Student: The target is a DUF3291 domain-containing protein: MNKFHLAQVNIAKMLGSFNDPVMKPFFDNVERMNAIADSSPGFVWRLKDEDKEEATHLFKEDNLIINLSVWESPKDLFNYTYHSGHIEVFKRKKEWFSKLKMLHMAFWYIPEHTKPSIKEAHNRLMYINAYGETPYAFNFKNIFSAEDALDYKPITQ

The starting binder is this minibinder: QKYSPFVKDVEVWENEDGLLVLRFRFAGSDEVQEVIWDPEEDGLDAEEMIAIILNLVKMLRNLRR

Backbone model:
């Protein structure tokens, strides 16, 4: 069986610490947004909030939020990503997050029944920032197939 | 604007919060689809969003063949 799922990472830098009152309205939305993801068609897995603390060390960024999830297809991820339930977060994003000067989102294929690590997500995000969209790490602006990923040979550093 | 035969009834507008709303139907369906995003934060205008949607449709048809 050659079935693959799509892993997705995105990062955001908060304007305040996790305990800063300015962040409370964002975190009040997080449980609702996670519930939307969990019930979305094609949802497979997401990194739990209690497991995210290690990401700040790896990315070497204070006040970093990481979202790491797995979806059955790019279309399923797209439908969730642009779901109207995000309106409250989209319209208030500048209250909570600074604008990053880097590509902050990356997708890649993984075999079904596996899950990505934070270290793998970091490597994929660094790769798309170094080389742009490739079958190893991409985004919605240039979507690849799982077959493209199987044929691709990443540039080693 | 010219669009693929896979989508119809395309409407685009900016809502009161500065978000773009794209409403359309897939060809052969009466179900309305709605996509909402922040064009400044995502770096995507409406034409680019439509292109993404059409690419996703093309991928699904190729996988189902």
């Amino acid at each position: 069986m050659n079935k693959f799922h799509l892993a997705q990472v995105n990062i955001a830098k908060m304007l305040g610490s996790f305990n800063d009152p300015v962040m409370k309205p964002f975190f009040d939305n997080v449980e609702r947004m996670n519930a939307i993801a969990d019930s979305s068609p094609g949802f497979v897995w997401r990194l739990k909030d209690e497991d995210k603390e290690e990401a700040t060390h790896l990315f070497k960024e204070d006040n970093l939020i990481i979202n790491l999830s797995v979806w059955e297809s790019p279309k399923d991820l797209f439908n969730y990503t642009y779901h109207s339930g995000h309106i409250e977060v989209f319209k208030r994003k500048k209250e909570w997050f600074s604008k990053l000067k880097m590509l902050h989102m990356a997708f890649w294929y993984i075999p079904e029944h596996t899950k990505p690590s934070i270290k793998e997500a970091h490597n994929r995000l660094m790769y798309i920032n170094a080389y742009g969209e490739t079958p190893y790490a991409f985004n919605f602006k240039n979507i690849f197939s799982a077959e493209d990923a199987l044929d691709y040979k990443p540039i080693t550093q | 604007q010219k669009y693929s035969p896979f989508v119809k009834d395309v409407e685009v507008w900016e809502n009161e919060d500065g978000l773009l709303v794209l409403r359309f139907r897939f060809a052969g369906s009466d179900e309305v689809q709605e996509v909402i995003w922040d064009p400044e934060e995502d770096g995507l205008d409406a034409e680019e969003m439509i292109a993404i949607i059409l690419n996703l449709v093309k991928m699904l048809r190729n996988l189902r063949r």

Where do they meet?

Tutor: The binder's first helix covers target Phe78, Phe140 and Ile143, while its strands reach Tyr82, Ile87 and Phe90. Target lysines border this largely hydrophobic site. Every residue I number above 65 is the target's, and the rest are the binder's. The structures and binding effects are all computed, so either may be mistaken.

Student: If we make M49L, do we lose affinity?

Tutor: Yes, predicted affinity falls. Met49, in the helix, touches target Phe78 and Tyr82, but leucine keeps only Phe78, and some contacts elsewhere go too. Methionine's longer, flexible chain probably spans the rings better. The start remains the working design.

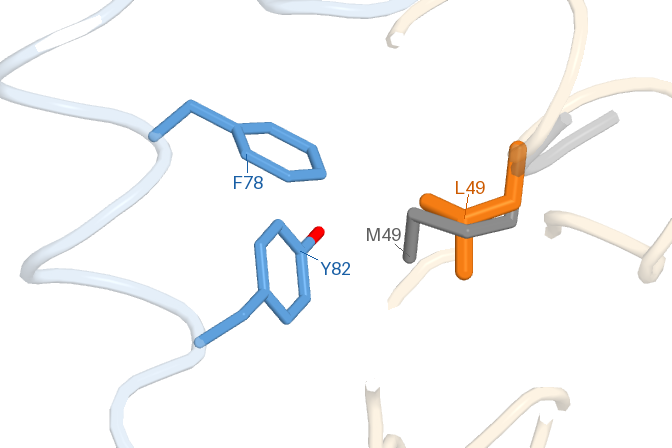
M49L beside target Phe78 and Tyr82, with the old side chain gray, the new one orange and target residues blue. Throughout, dashed lines are the polar contacts of just the one model drawn; a bond that most other predictions lack is treated as absent in the text.

Student: Characterise the effect of L20Q+I52E.

Tutor: Very unfavourable in the prediction, and no reliable bound arrangement emerges. Strand residue Leu20 has no lasting target contact, while helical Ile52 rests against Phe78 and Phe140. A charge there plausibly costs a lot, though Gln20 could also disturb the fold.

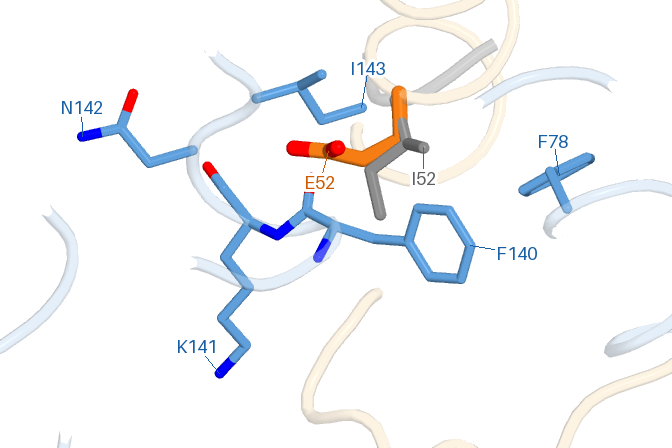
I52E laid onto the earlier pose, near target Phe78, Phe140 and Ile143.

Student: Imagine a design differing only by I36V+N55K. How does its affinity compare?

Tutor: It is predicted to be higher. In the third strand, Val36 keeps isoleucine's contacts with Ser84 and Ile87 and adds a backbone hydrogen bond to Tyr82. In the helix, Asn55 only grazes Ile143, whereas the longer lysine lies against it and hydrogen-bonds to its backbone. Binder Glu41 also bonds to His104. Either replacement could be responsible, and both enter the working design.

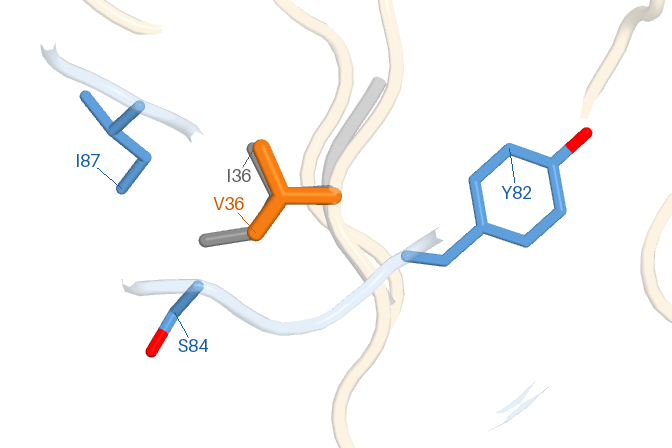
I36V beside target Tyr82, Ser84 and Ile87.

Student: Any binding benefit from D42W+K55V?

Tutor: None. It is a large predicted liability, with no trustworthy pose. Loop residue Asp42 only brushes Tyr82 and Lys141, and tryptophan may crowd that spot. Valine cannot make Lys55's side-chain hydrogen bond and suits helices less well.

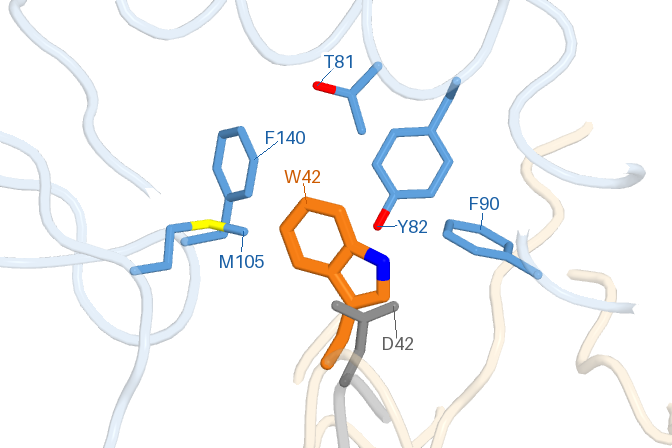
D42W near target Tyr82, Phe90 and Phe140.

Student: Do we lose affinity with E41R+L56I?

Tutor: Yes, predicted affinity falls sharply. Arg41, in the loop, trades the His104 bond for contact with Phe90 and Lys93, bringing like charges together. Helical Leu56 nestles among Pro74, Lys75, Phe78 and Ile143, and isoleucine loses Pro74. Charge or shape could be to blame.

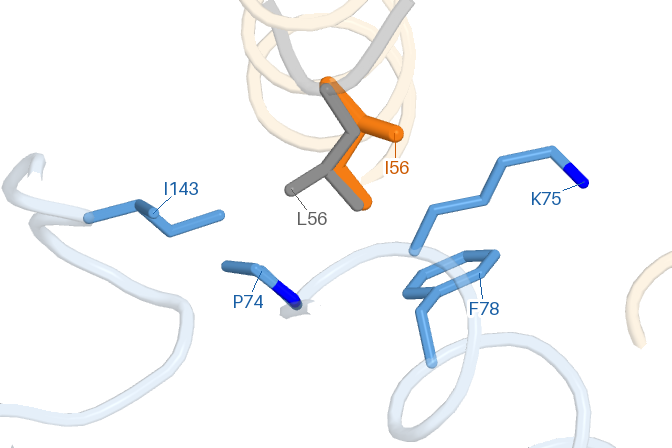
L56I among target Pro74, Lys75, Phe78 and Ile143.

Student: What is the effect of L19N?

Tutor: Unfavourable: modelled binding suffers. Leu19, in the second strand, touches Ile87 and Phe90, while asparagine retains only Phe90. A polar amide is probably a poor partner for this greasy patch.

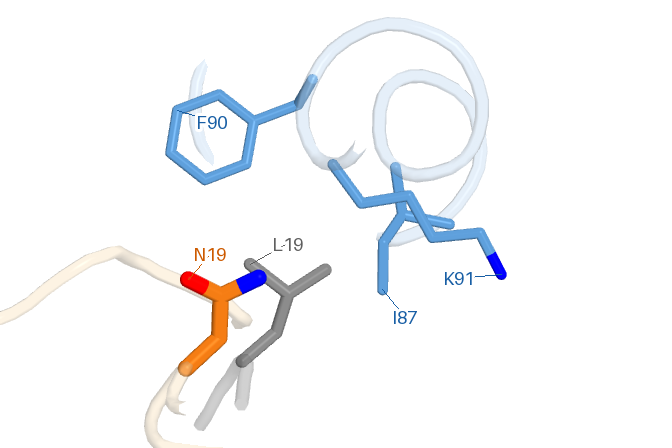
L19N near target Ile87, Phe90 and Lys91.

Student: How would a design with D17E+M59I compare?

Tutor: Its predicted affinity is roughly unchanged. Glu17, in a loop, still meets Lys91, and helical Ile59 still meets Ile143 and Ser145. Each replacement preserves its chemical character and its partners. The working design stays as it is.

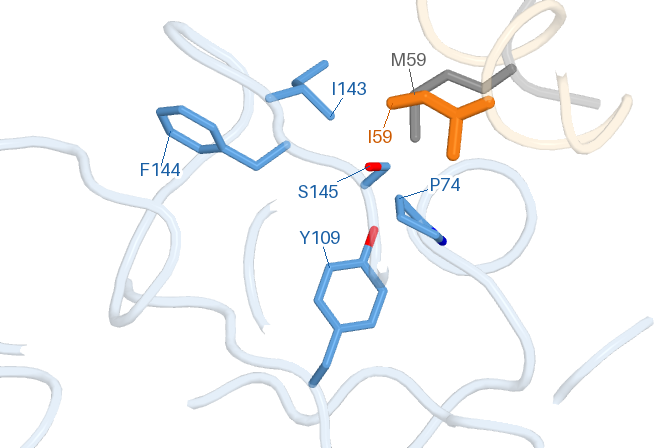
M59I near target Ile143 and Ser145.

Student: Does D42Y+L60F bring any benefit?

Tutor: No, it is a predicted liability. Tyr42 reaches Asn139 and makes a backbone hydrogen bond to Lys141. In the helix, Phe60 adds Ser73 and Pro74 to leucine's contact with Lys75. But binder Val36 loses its Tyr82 bond and Ser84 contact, so the added bulk may unsettle the strand.

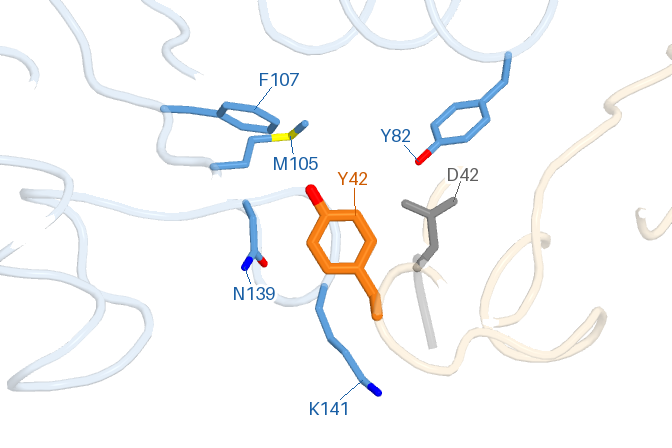
D42Y near target Tyr82, Asn139 and Lys141.

Student: If we make I53H, does affinity drop?

Tutor: Yes, it is predicted to. Both residues touch Phe78 from the helix, so the contacts alone don't explain it. Histidine's polar ring may suit that hydrophobic surface less well.

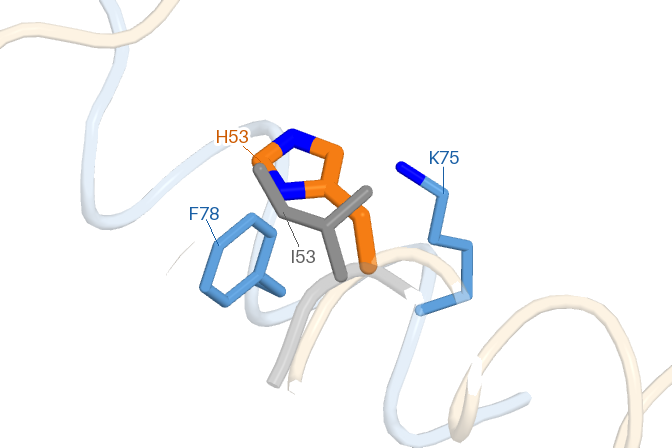
I53H beside target Lys75 and Phe78.

Student: How would you characterise K8E?

Tutor: Neutral: computed binding is essentially unaltered, and we keep Lys8. Neither side chain engages the target from this loop, which probably explains why reversing the charge matters so little.

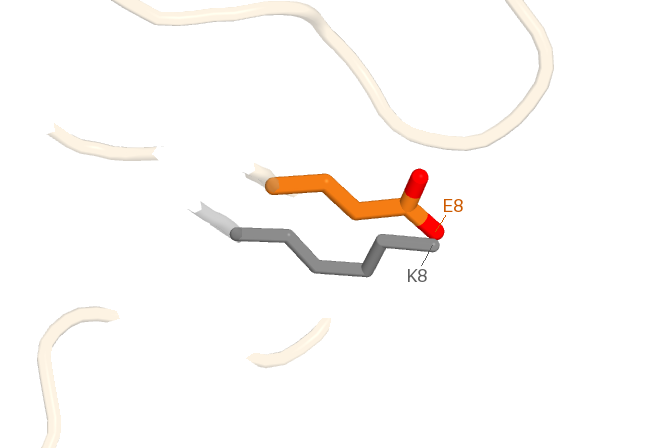
K8E, with no target residue close enough to be drawn.

Student: Suppose the only difference is L19V. How does affinity compare?

Tutor: It is comparable in the prediction, so Leu19 stays. Like asparagine, valine keeps Phe90 and loses Ile87. That suggests asparagine's trouble is its polarity or weaker preference for strands, more than the missing contact.

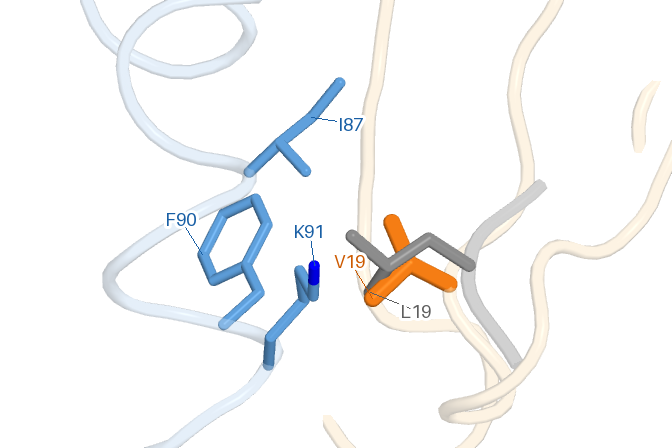
L19V near target Ile87, Phe90 and Lys91.

Student: Is there any benefit from V36A+M49L?

Tutor: None, and the predicted loss is large. Ala36 keeps the backbone bond to Tyr82 but no longer reaches Ser84 or Ile87, and Leu49 again misses Tyr82. The loss exceeds that from M49L in the starting binder, suggesting that the side chain at 36 matters too.

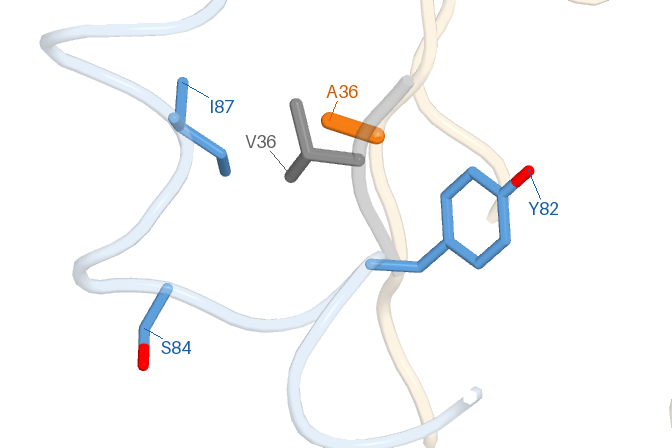
V36A beside target Tyr82, Ser84 and Ile87.

Student: Would I52D+L56F cost us affinity?

Tutor: Yes, a great deal, by the prediction. Asp52 keeps Phe78 but loses Phe140, while Phe56 retains leucine's partners. The binder shifts, and its Val35 and Val36 lose their hold on Tyr82. As with Glu52, burying an acid looks costly, though the bulkier Phe56 may contribute.

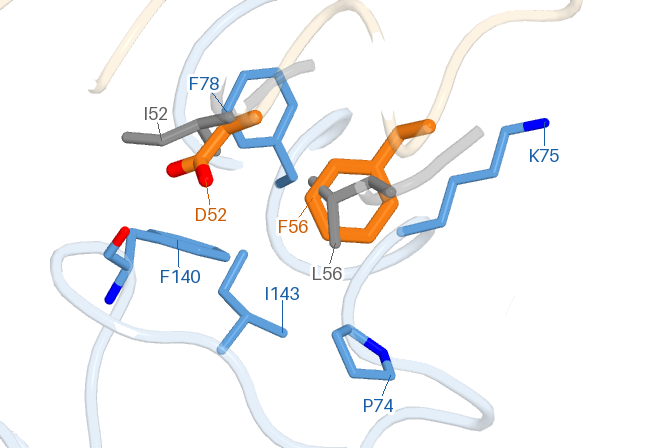
I52D+L56F among target Pro74, Lys75, Phe78, Phe140 and Ile143.

Student: Describe the effect of M49L+M59L.

Tutor: Unfavourable: predicted binding weakens. Leu49 lacks the Tyr82 contact, and Leu59 keeps Ser145 but lets go of Ile143. Since M49L is unfavourable by itself in the starting binder, we cannot tell whether Leu59 does any harm.

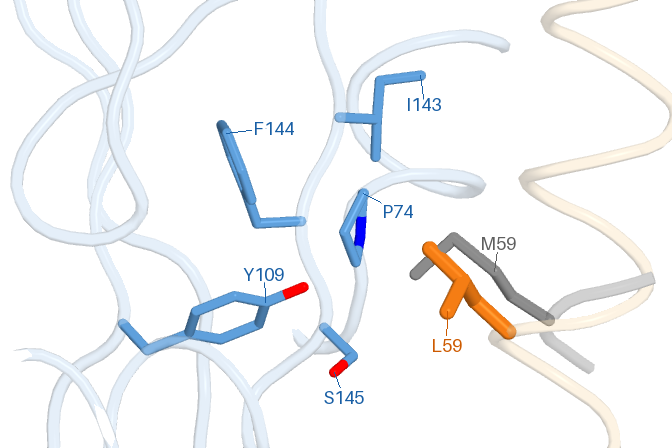
M59L near target Ile143 and Ser145.

Student: Picture a design with V36I+K55P. Where does its affinity stand?

Tutor: Far lower, as modelled. Pro55 loses hold of Ile143 and the binder moves, leaving Ile36 against Ile87 and Lys91 without the Tyr82 bond. The starting binder accommodates Ile36, so I suspect the proline, which lacks the backbone NH that a helix needs.

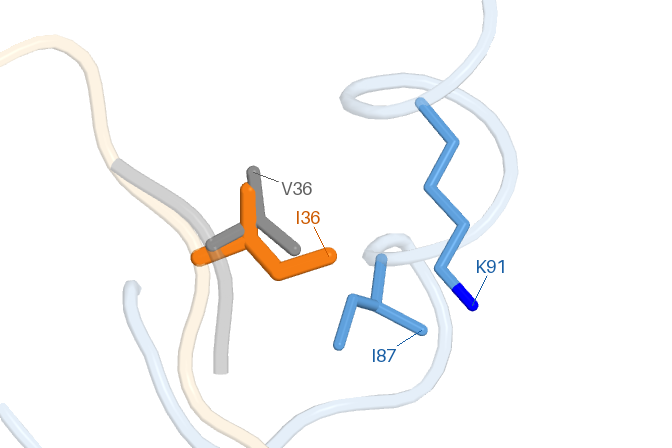
V36I near target Ile87 and Lys91, with the old binder laid onto the new pose.

Student: Any benefit from M49L alone, in the current working design?

Tutor: None, it is a predicted liability. Leucine again holds Phe78 and misses Tyr82. This time no other contact disappears, which strengthens the case for methionine's reach.

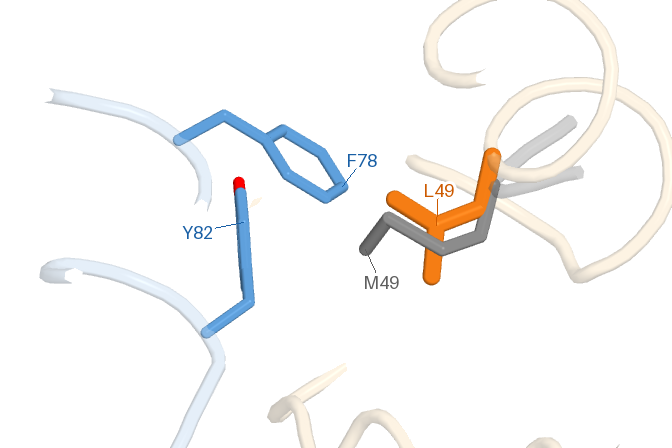
M49L beside target Phe78 and Tyr82.

Student: If we make L56F+M59D, is affinity lost?

Tutor: Yes, predicted affinity declines. Phe56 keeps leucine's partners and adds a backbone hydrogen bond to Lys75, but Asp59 leaves Ile143 and Ser145 and merely skims Lys75. Binder Val35 also loses Phe78, and Val36 its Tyr82 bond. Crowding at 56 or lost hydrophobic cover at 59 could explain it.

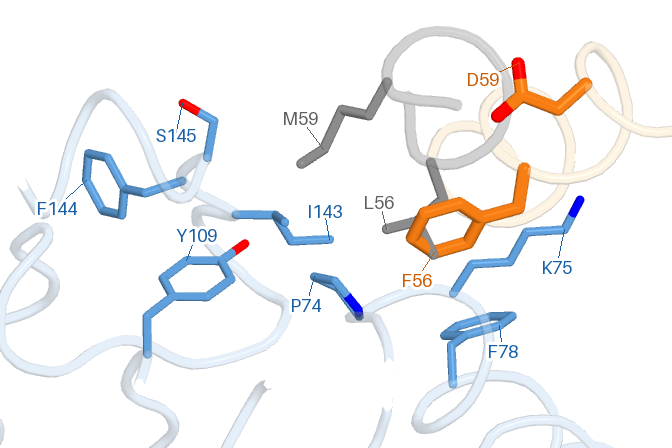
L56F+M59D near target Lys75, Phe78, Ile143 and Ser145.

Student: What effect does I52V have?

Tutor: A neutral one in the prediction, so Ile52 stays. Valine is smaller but still hydrophobic, and reaches both Phe78 and Phe140. Binder Val36 loses its Tyr82 bond here with no evident cost, so that bond seems dispensable.

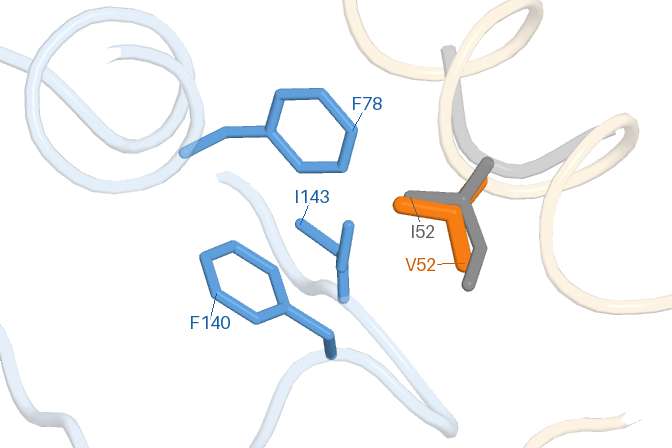
I52V beside target Phe78, Phe140 and Ile143.

Student: And how does a design differing only by V7I compare?

Tutor: Its predicted affinity is higher, and it becomes the working design. Neither residue makes lasting target contact from this loop, and binder Glu41 even loses its His104 bond. The contacts don't explain the gain, though the extra carbon might steady the binder's own fold.

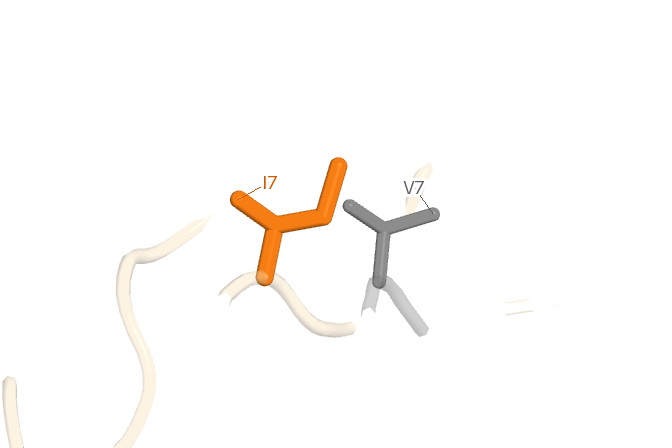
V7I, with no target residue near enough to be drawn.

Student: Which design is best overall?

Tutor: The one carrying V7I+I36V+N55K. It is predicted to bind far better than the start, with a confidently modelled interface: QKYSPFIKDVEVWENEDGLLVLRFRFAGSDEVQEVVWDPEEDGLDAEEMIAIILKLVKMLRNLRR

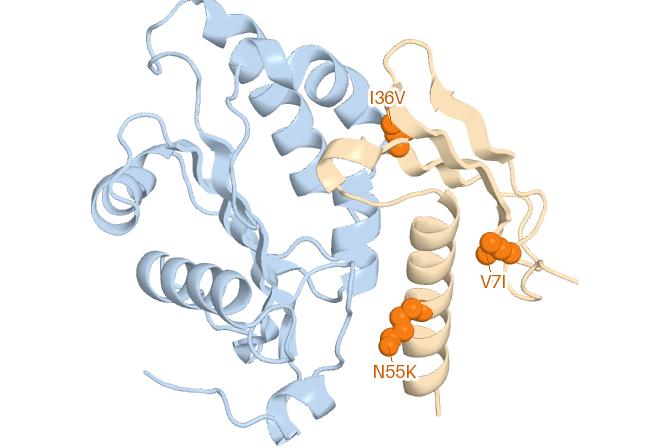
The final complex, with the target pale blue, the binder pale orange and side chains that differ from the start as orange spheres.

Student: So what does this target want from a binder?

Tutor: The predictions favour a hydrophobic helix face over target Phe78. That means methionine at 49 to reach Tyr82 as well, isoleucine or valine at 52 against Phe140, isoleucine at 53 and leucine at 56. Near Ile143, they favour lysine at 55 and methionine or isoleucine at 59. On the strands, Val35 and Trp37 rest on Tyr82, valine at 36 meets Ser84 and Ile87, and leucine or valine at 19 covers Phe90. Val36 and Lys55 earn their credit only as a pair, and Ile7 helps from outside the interface.

The predictions discourage leucine at 49, asparagine at 19 and histidine at 53. With less certainty, because these come in paired replacements, they also discourage acids at 52 or 59, arginine at 41, alanine at 36, proline or valine at 55, isoleucine at 56, and aromatic bulk at 42, 56 or 60.